# Antibody Fv recognition of a RelE/ParE family toxin

The target is a type II toxin-antitoxin system RelE/ParE family toxin from *Phenylobacterium*.

Target sequence: MKVLISGPAQSDLRAAFEFLREHNPRTAFAQMDDLLATIRGLEDLSARGRLGRIAGTRELVARTGHVIAYLLRADAVVILRIRHGRQDWPA

Starting Fv, numbered sequentially along each chain: VH: EVQLQQSGPVLVKPGASVKISCKASGYTFHNAYIHWVRQSNGKSLEWIGRIRVGSGKTSYKHNFKDKASLTVDKSSSTAYMELHSLTSEDSAVYYCARNLYIYWGQGTTLTVSS VL: QAVVTQESALTTSPGETVTLTCRSSTGADIRVHGANWVQEKPDHLFTGLIAGFGMQAPGVPARFSGSLIGDKAALTITGAQTEDEAIYFCALWYSKNWVFGGGTKLTVL

Backbone model:
């Protein structure tokens, strides 16, 4: 099952990288590699995430602390949003 | 900053096995992937496989599944690739790479010759 | 059996903007996982430039940027310099494998 990353989710990934680069510069790329690998894993285990807050969606928590919200379609997994859990963002 | 130092060039006969090392300086991160890639003369880069440092979990390109074995020693921050049953077709420069291919080792030249 | 296609060679001049492209001919969706861009200089010196969706590596000059244009990944060098003469590879994720393109030889005259 292919994985598609929506425009908003691509922007979320860039924002996650910029946050990590600012706060954890030594680990930023390694954490992004792990996050992207988690997303790629949905190619095989597309129903792995728990049921999401919005009907028809699922959520998966990555080891990086990010929550991946996605849809299952007949032939694809569509990544909708990628958000950091409850860590503080700069005001 | 991450630096990757690979073991030196190797000359071996067909049928031998060889173990190439890749030592990281800077950090050891549990969820990091180490990728192994080779470049044969006149050819593009071939991805061989990857290993996750924290778990030791591996994945390989299908045609390298029986050719390569990836391991890691977390205490020394060193990854290893063992290549088995070498033939002249395995002669290439072998690289380790980390962090979405941002950091590369200097390469290890493997020559398989009778 | 994905094939990743790049221009085999491009020629530019110092100060010019040049764009290298990378696409899959067999179904890798570049919009799915972005693209990784790697520079090879003489004596097999490999350096990562751009990862994923335009994440620029530390220490890489700002003139290097990555983007998606239509169904292609692009590496843009804004104001090429003579030291940018190199071979540029892209890597795409397809069917649980990383697949590299054949590389683009950039000549800066």
């Amino acid at each position: 099952m292919k994985v598609l990353i929506s425009g908003p989710a691509q922007s979320d990934l860039r924002a996650a990288f910029e946050f990590l680069r600012e706060h954890n510069p030594r680990t930023a790329f390694a954490q992004m590699d792990d996050l992207l690998a988690t997303i790629r894993g949905l190619e095989d285990l597309s129903a792995r995430g728990r049921l999401g807050r919005i009907a028809g969606t699922r959520e998966l928590v990555a080891r990086t602390g990010h929550v991946i919200a996605y849809l299952l379609r007949a032939d694809a997994v569509v990544i909708l949003r990628i958000r950091h859990g409850r860590q503080d963002w700069p005001a | 900053e991450v630096q990757l130092q690979q073991s030196g060039p190797v000359l071996v006969k067909p049928g031998a096995s060889v173990k190439i090392s890749c030592k990281a300086s800077g950090y050891t991160f549990h969820n990091a992937y180490i990728h192994w890639v080779r470049q044969s003369n006149g050819k593009s880069l071939e991805w061989i496989g990857r290993i996750r440092v924290g778990s030791g979990k591996t994945s390989y390109k299908h045609n390298f599944k029986d050719k390569a074995s990836l391991t890691v020693d977390k205490s020394s921050s060193t990854a290893y690739m063992e290549l088995h049953s070498l033939t002249s077709e395995d002669s290439a420069v072998y690289y380790c790479a980390r962090n979405l291919y941002i950091y590369w080792g200097q390469g290890t030249t493997l020559t398989v010759s009778s | 059996q994905a094939v990743v296609t790049q221009e085999s060679a491009l020629t530019t001049s110092p100060g010019e903007t040049v764009t290298l492209t990378c696409r899959s001919s067999t179904g890798a969706d570049i919009r799915v996982h972005g693209a990784n861009w790697v520079q090879e200089k003489p004596d097999h010196l490999f350096t990562g430039l751009i990862a994923g969706f335009g994440m620029q590596a530390p220490g890489v000059p700002a003139r290097f940027s990555g983007s998606l244009i239509g169904d292609k990944a692009a590496l843009t060098i804004t104001g090429a310099q003579t030291e940018d003469e190199a071979i540029y590879f892209c890597a795409l994720w397809y069917s649980k494998n990383w697949v590299f393109g054949g590389g683009t030889k950039l000549t800066v005259l």

Every structure here, and every gain, loss or tie in binding, is computed rather than measured.

## 1. VH Phe29→Leu and VH Leu100→Val

VH Phe29, in CDR-H1, has no steady target contact, while VH Leu100, in CDR-H3, rests against the target's helical Met32, Asp33 and Leu36. Built from the starting design, the first incumbent, this variant is the weaker predicted binder.

Leu29 only grazes target Ala30, and Val100 only grazes target Arg40. The shorter valine may be unable to fill leucine's place on the helix, although the paired mutations cannot be judged separately.

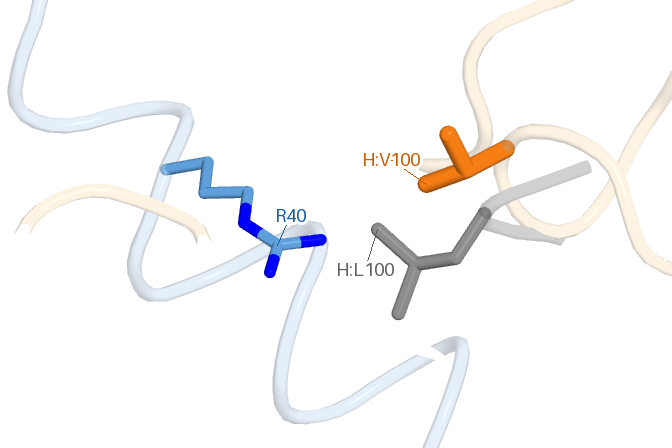
VH Leu100→Val near target Arg40, with the old binder laid onto the new pose, the old side chain gray, the new one orange and the target blue. Here and below, any dashes link polar atoms that lie close in one sampled model; some don't hold up in repeat predictions, and the text doesn't count them.

## 2. VH Phe29→Pro

The same uncommitted phenylalanine now becomes proline, alone. The computed effect on binding is neutral. Pro29 meets target Ala30, but so small a surface probably offers little reward.

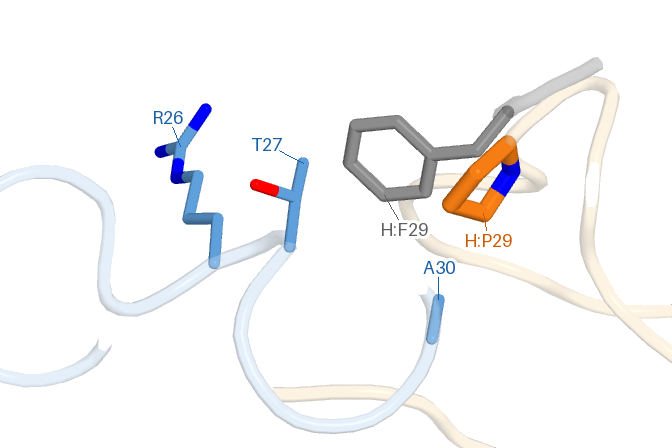
VH Phe29→Pro with target Arg26, Thr27 and Ala30.

## 3. VH Phe29→Val

Here a compact, branched side chain replaces that ring. The modelled interface is plausibly as stable as before. Val29 reaches target Thr27 and Ala30 without benefit, suggesting a tolerant position.

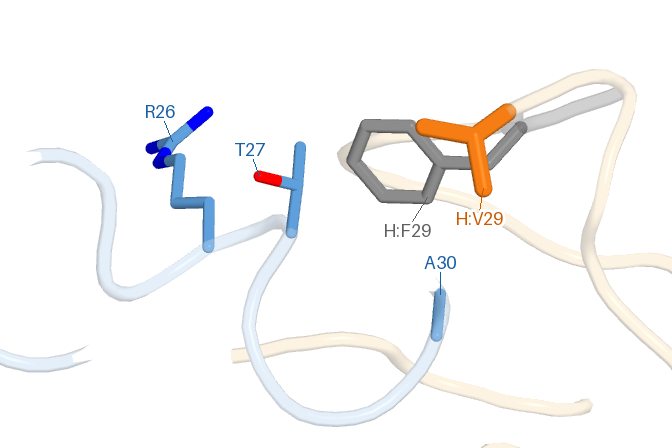
VH Phe29→Val with target Arg26, Thr27 and Ala30.

## 4. VH Phe29→Gln and VH Asn99→Leu

A polar residue at VH 29 accompanies a mutation of VH Asn99, which lies in CDR-H3 against target Phe29 and Ala30. This binder is expected to grip the target about as well as the incumbent.

Gln29 touches target Ala30, and Leu99 keeps the asparagine's partners. Added hydrophobicity at VH 99 brings no evident advantage in this pairing.

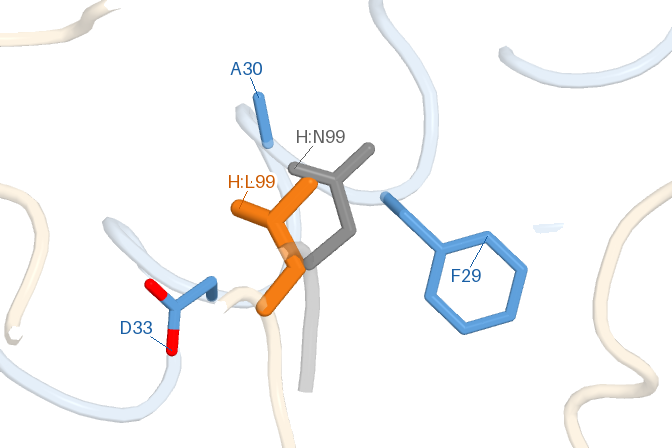
VH Asn99→Leu with target Phe29, Ala30 and Asp33.

## 5. VL His33→Phe

VL His33, in CDR-L1, leans on target Arg40. The phenylalanine variant is predicted to bind neither more strongly nor more weakly.

The new ring retains target Arg40 and adds Val3, Ile5 and Ile39, while VH Leu100 reaches target Phe29. One flat ring can apparently stand in for another here, but the contacts do not explain why broader packing earns nothing.

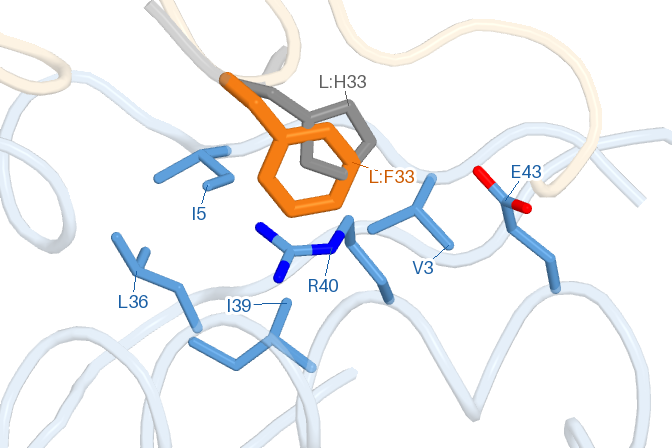
VL His33→Phe with target Val3, Ile5, Leu36, Ile39, Arg40 and Glu43.

## 6. VL Ala57→Leu and VL Pro58→Arg

In CDR-L2, Ala57 brushes target Phe29 and Pro58 sits against it. The predicted effect of the pair on binding is negative.

Leu57 packs against that ring, but Arg58 only skims it and target Pro25. VL Ala51 and Met55 lose their hold on target Phe29, while VL Phe53 and Gln56 gain backbone hydrogen bonds to target Arg14 and Arg21, respectively. Disturbed packing around the target's ring may outweigh those bonds, though either mutation could be responsible.

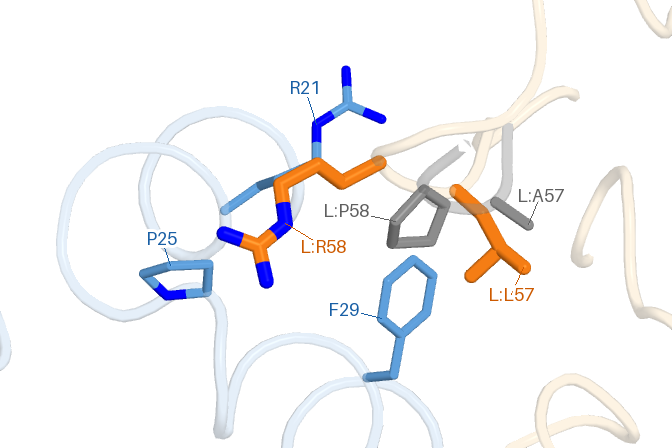
VL Pro58→Arg and Ala57→Leu with target Arg21, Pro25 and Phe29.

## 7. VL Asp29→Gly

VL Asp29, in CDR-L1, has no lasting contact with the target. After its mutation, the computed interface is plausibly just as stable. Glycine makes no steady contact either, so the carboxylate seems dispensable.

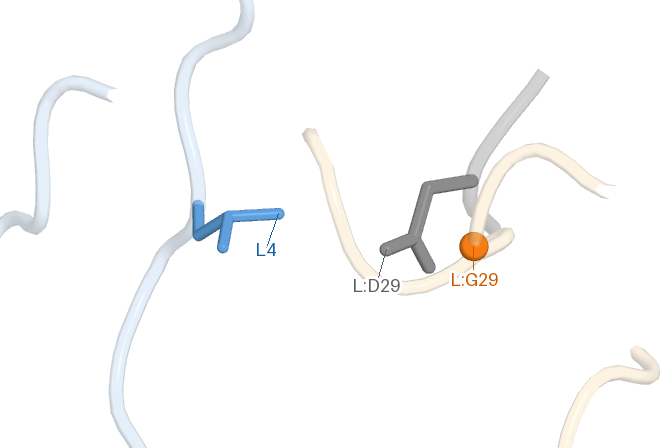
VL Asp29→Gly near target Leu4.

## 8. VH Asn99→Asp and VL Val32→Ile

VH Asn99 touches target Phe29 and Ala30, and VL Val32, in CDR-L1, touches Val3 on a target strand. With both mutations, the binder is predicted to grip better, and it becomes the incumbent.

Asp99 keeps the same partners, while Ile32 shifts to target Leu4. Target Asp33 gains hydrogen bonds from VH His35 and the backbone of VH Leu100, and VH Tyr33 adds contact with target Asp34. An unfavorable approach of VH Arg50 to target Arg40 disappears, as does the contact of VL Phe53 with target Ile5. Better hydrogen bonding around the target's carboxylate may explain the gain, but neither mutation can claim it alone.

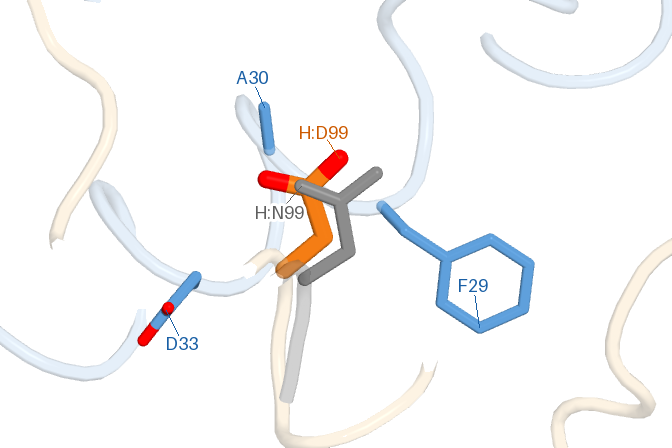
VH Asn99→Asp with target Phe29, Ala30 and Asp33.

## 9. VL Pro58→Leu

VL Pro58 still rests on target Phe29. Built from the new incumbent, the leucine variant is neither stronger nor weaker in predicted binding.

Leu58 makes only glancing contact with the ring, and VL His33 loses its packing against target Arg40. Proline's own contact thus appears expendable, and its loss alone probably does not explain variant 6.

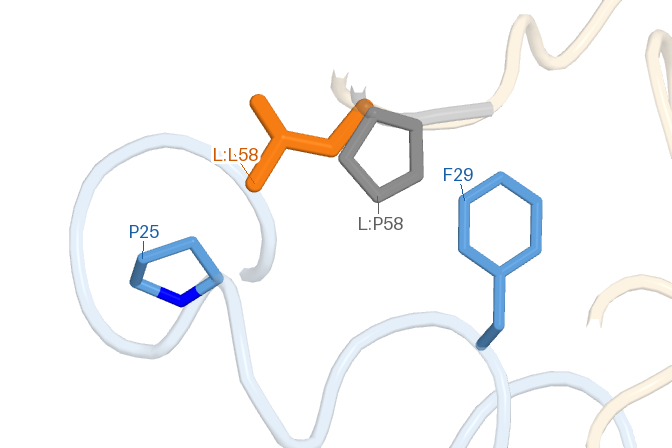
VL Pro58→Leu with target Pro25 and Phe29.

## 10. VH Phe29→Tyr

In the incumbent, VH Phe29 now lies against target Ala30 and Gln31. The modelled effect of adding a hydroxyl is neutral.

Tyr29 keeps both contacts and hydrogen-bonds to target Asp34, while VH Tyr33 bonds to target Arg63. Such bonds may merely replace those the same groups make with water.

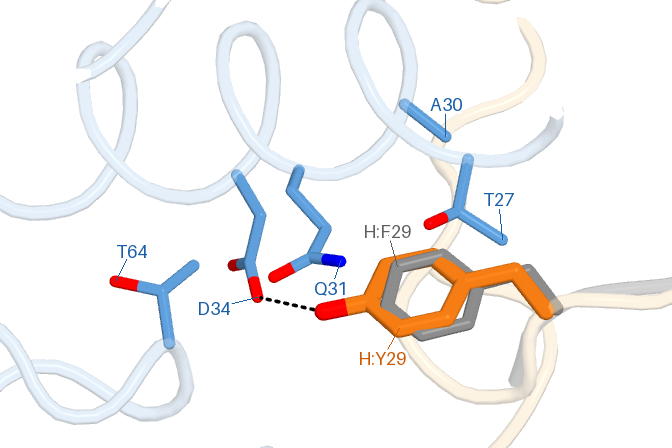
VH Phe29→Tyr with target Thr27, Ala30, Gln31, Asp34 and Thr64.

## 11. VL Arg31→Val

VL Arg31, in CDR-L1, makes a backbone hydrogen bond with target Gln10. With valine here, the predicted interface is plausibly more stable, and the variant becomes the incumbent.

The bond persists, so the contacts do not explain the gain. A β-branched residue might steady the loop, or shedding a positive charge might suit this arginine-rich target.

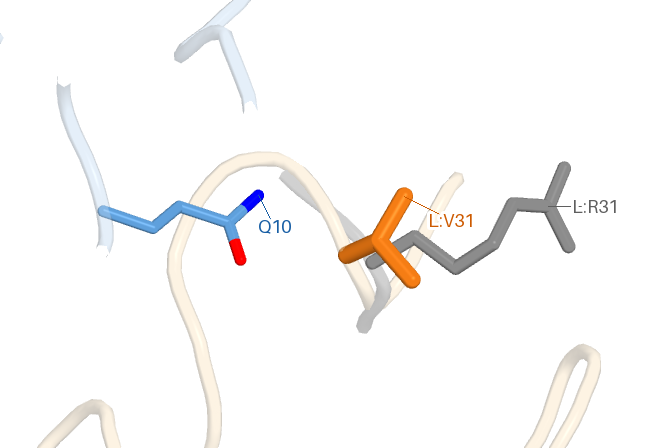
VL Arg31→Val with target Gln10.

## 12. VH Ser55→Asp and VL His33→Asp

VH Ser55, in CDR-H2, has no steady target partner. VL His33 now packs against target Val3, Ile5 and Arg40, hydrogen-bonding to Arg40 and the Val3 backbone. With both aspartates, the binder is expected to grip worse.

Three salt bridges appear: VH Asp55 with target Arg63, VL Asp33 with target Arg40, and VH Arg52 with target Asp34. Yet VL 33 loses its contacts with the target strand. Since phenylalanine was tolerated there earlier, a ring may matter more than charge pairing, though VH Asp55 could also contribute to the loss.

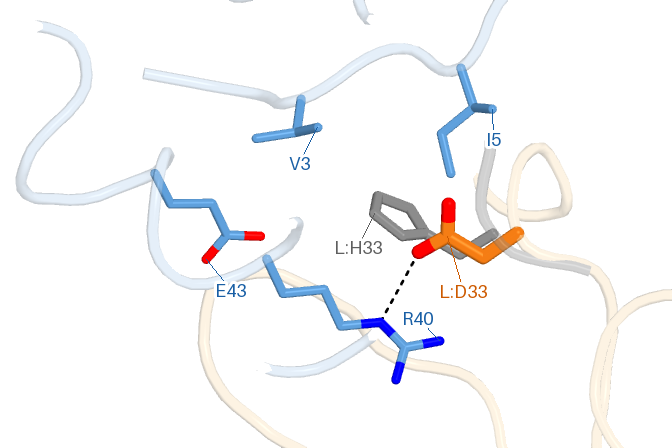
VL His33→Asp with target Val3, Ile5, Arg40 and Glu43.

## 13. VH Tyr33→Leu

VH Tyr33, in CDR-H1, covers target Asp33, Asp34 and Ala37. The leucine variant is predicted to match the incumbent in binding strength.

Leu33 retains only target Asp33, while VH Arg52 forms a salt bridge with target Asp34. That bridge may offset the lost packing.

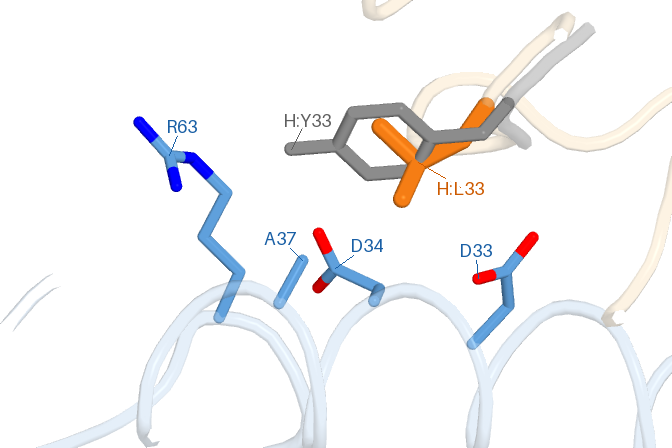
VH Tyr33→Leu with target Asp33, Asp34, Ala37 and Arg63.

## 14. VL Phe53→Ile

VL Phe53, in CDR-L2, spans Gln10, Leu13 and Arg14 on a target helix. The computed effect of isoleucine on binding is negative.

Ile53 keeps target Leu13 and Arg14, adding a backbone hydrogen bond with the latter, but loses Gln10. VL His33 also loses its backbone bond with target Arg40. A broad ring probably covers this helix better than a branched aliphatic group.

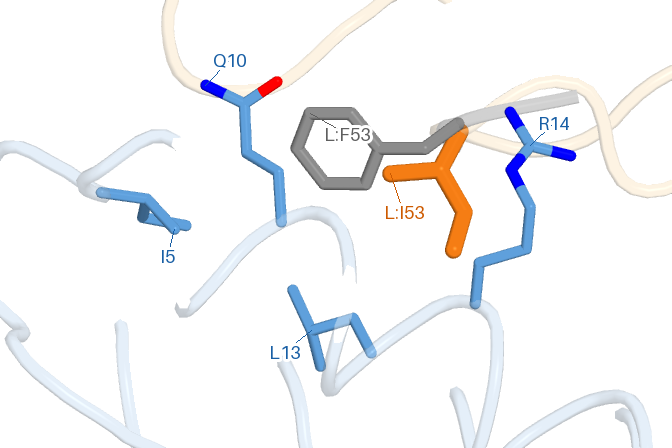
VL Phe53→Ile with target Ile5, Gln10, Leu13 and Arg14.

## 15. VH Asn31→Ile and VL Phe53→Ile

The same VL mutation is now paired with one at VH Asn31, a CDR-H1 residue touching target Asp34 and Arg63. The modelled interface is plausibly less stable than the incumbent's.

VL Ile53 again misses target Gln10, and VH Ile31 moves to target Ala30. VH Tyr27 loses its hydrogen bond to the target Arg26 backbone, and VH Phe29 leaves target Ala30 and Gln31, although VH Arg52 gains a salt bridge with target Asp34. Because Phe53→Ile is unfavorable alone, Asn31→Ile need not be the cause.

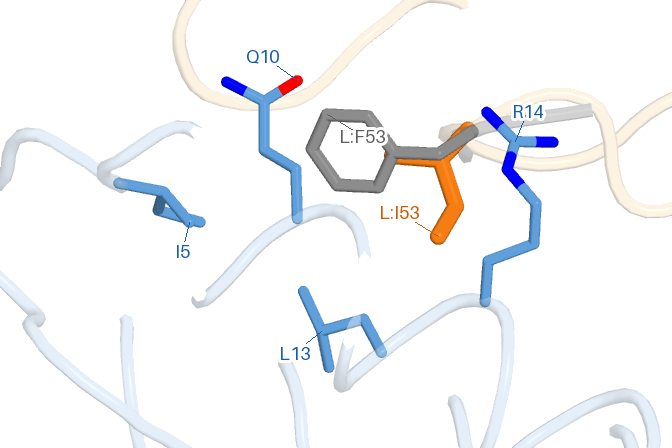
VL Phe53→Ile with target Ile5, Gln10, Leu13 and Arg14.

## The final design and what the target favors

Variant 11 is the best overall, carrying VH Asn99→Asp, VL Val32→Ile and VL Arg31→Val. It is predicted to bind far better than the starting design, with a confidently modelled interface.

Final sequence: VH: EVQLQQSGPVLVKPGASVKISCKASGYTFHNAYIHWVRQSNGKSLEWIGRIRVGSGKTSYKHNFKDKASLTVDKSSSTAYMELHSLTSEDSAVYYCARDLYIYWGQGTTLTVSS VL: QAVVTQESALTTSPGETVTLTCRSSTGADIVIHGANWVQEKPDHLFTGLIAGFGMQAPGVPARFSGSLIGDKAALTITGAQTEDEAIYFCALWYSKNWVFGGGTKLTVL

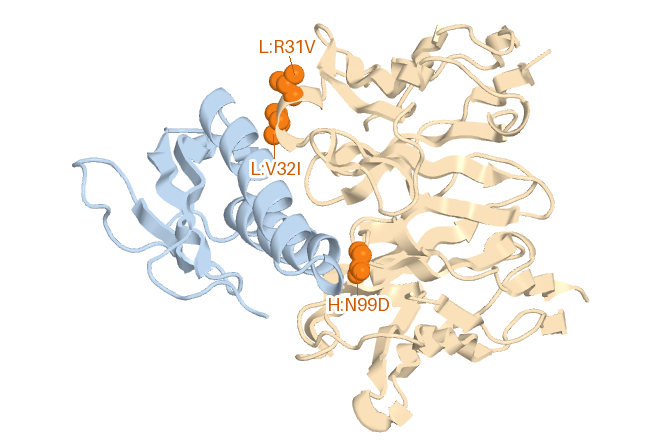
The final complex, with the target pale blue, the binder pale orange and side chains that differ from the start as orange spheres.

The predictions favor nonpolar packing around target Phe29, supplied by VH Ile102 and VL Ala51, Met55 and Pro58, and hydrogen bonds to target Asp33 from VH His35 and the VH Leu100 backbone. They favor an aromatic ring at VL 53 and, less conclusively, a ring at VL 33 and leucine at VH 100. VL Trp93 and Trp98 pack against target Arg40, and VL Lys96 pairs with target Asp44, though none of these was varied.

Valine is preferred to arginine at VL 31, while VH Asp99 and VL Ile32 are supported only as a pair. VH 29, VH 33 and VL 29 tolerate the single mutations tried, and VL 58 accepts leucine. The predictions argue against replacing the VL 53 ring with isoleucine, loosening the packing around target Phe29, or trading close-fitting contacts for salt bridges.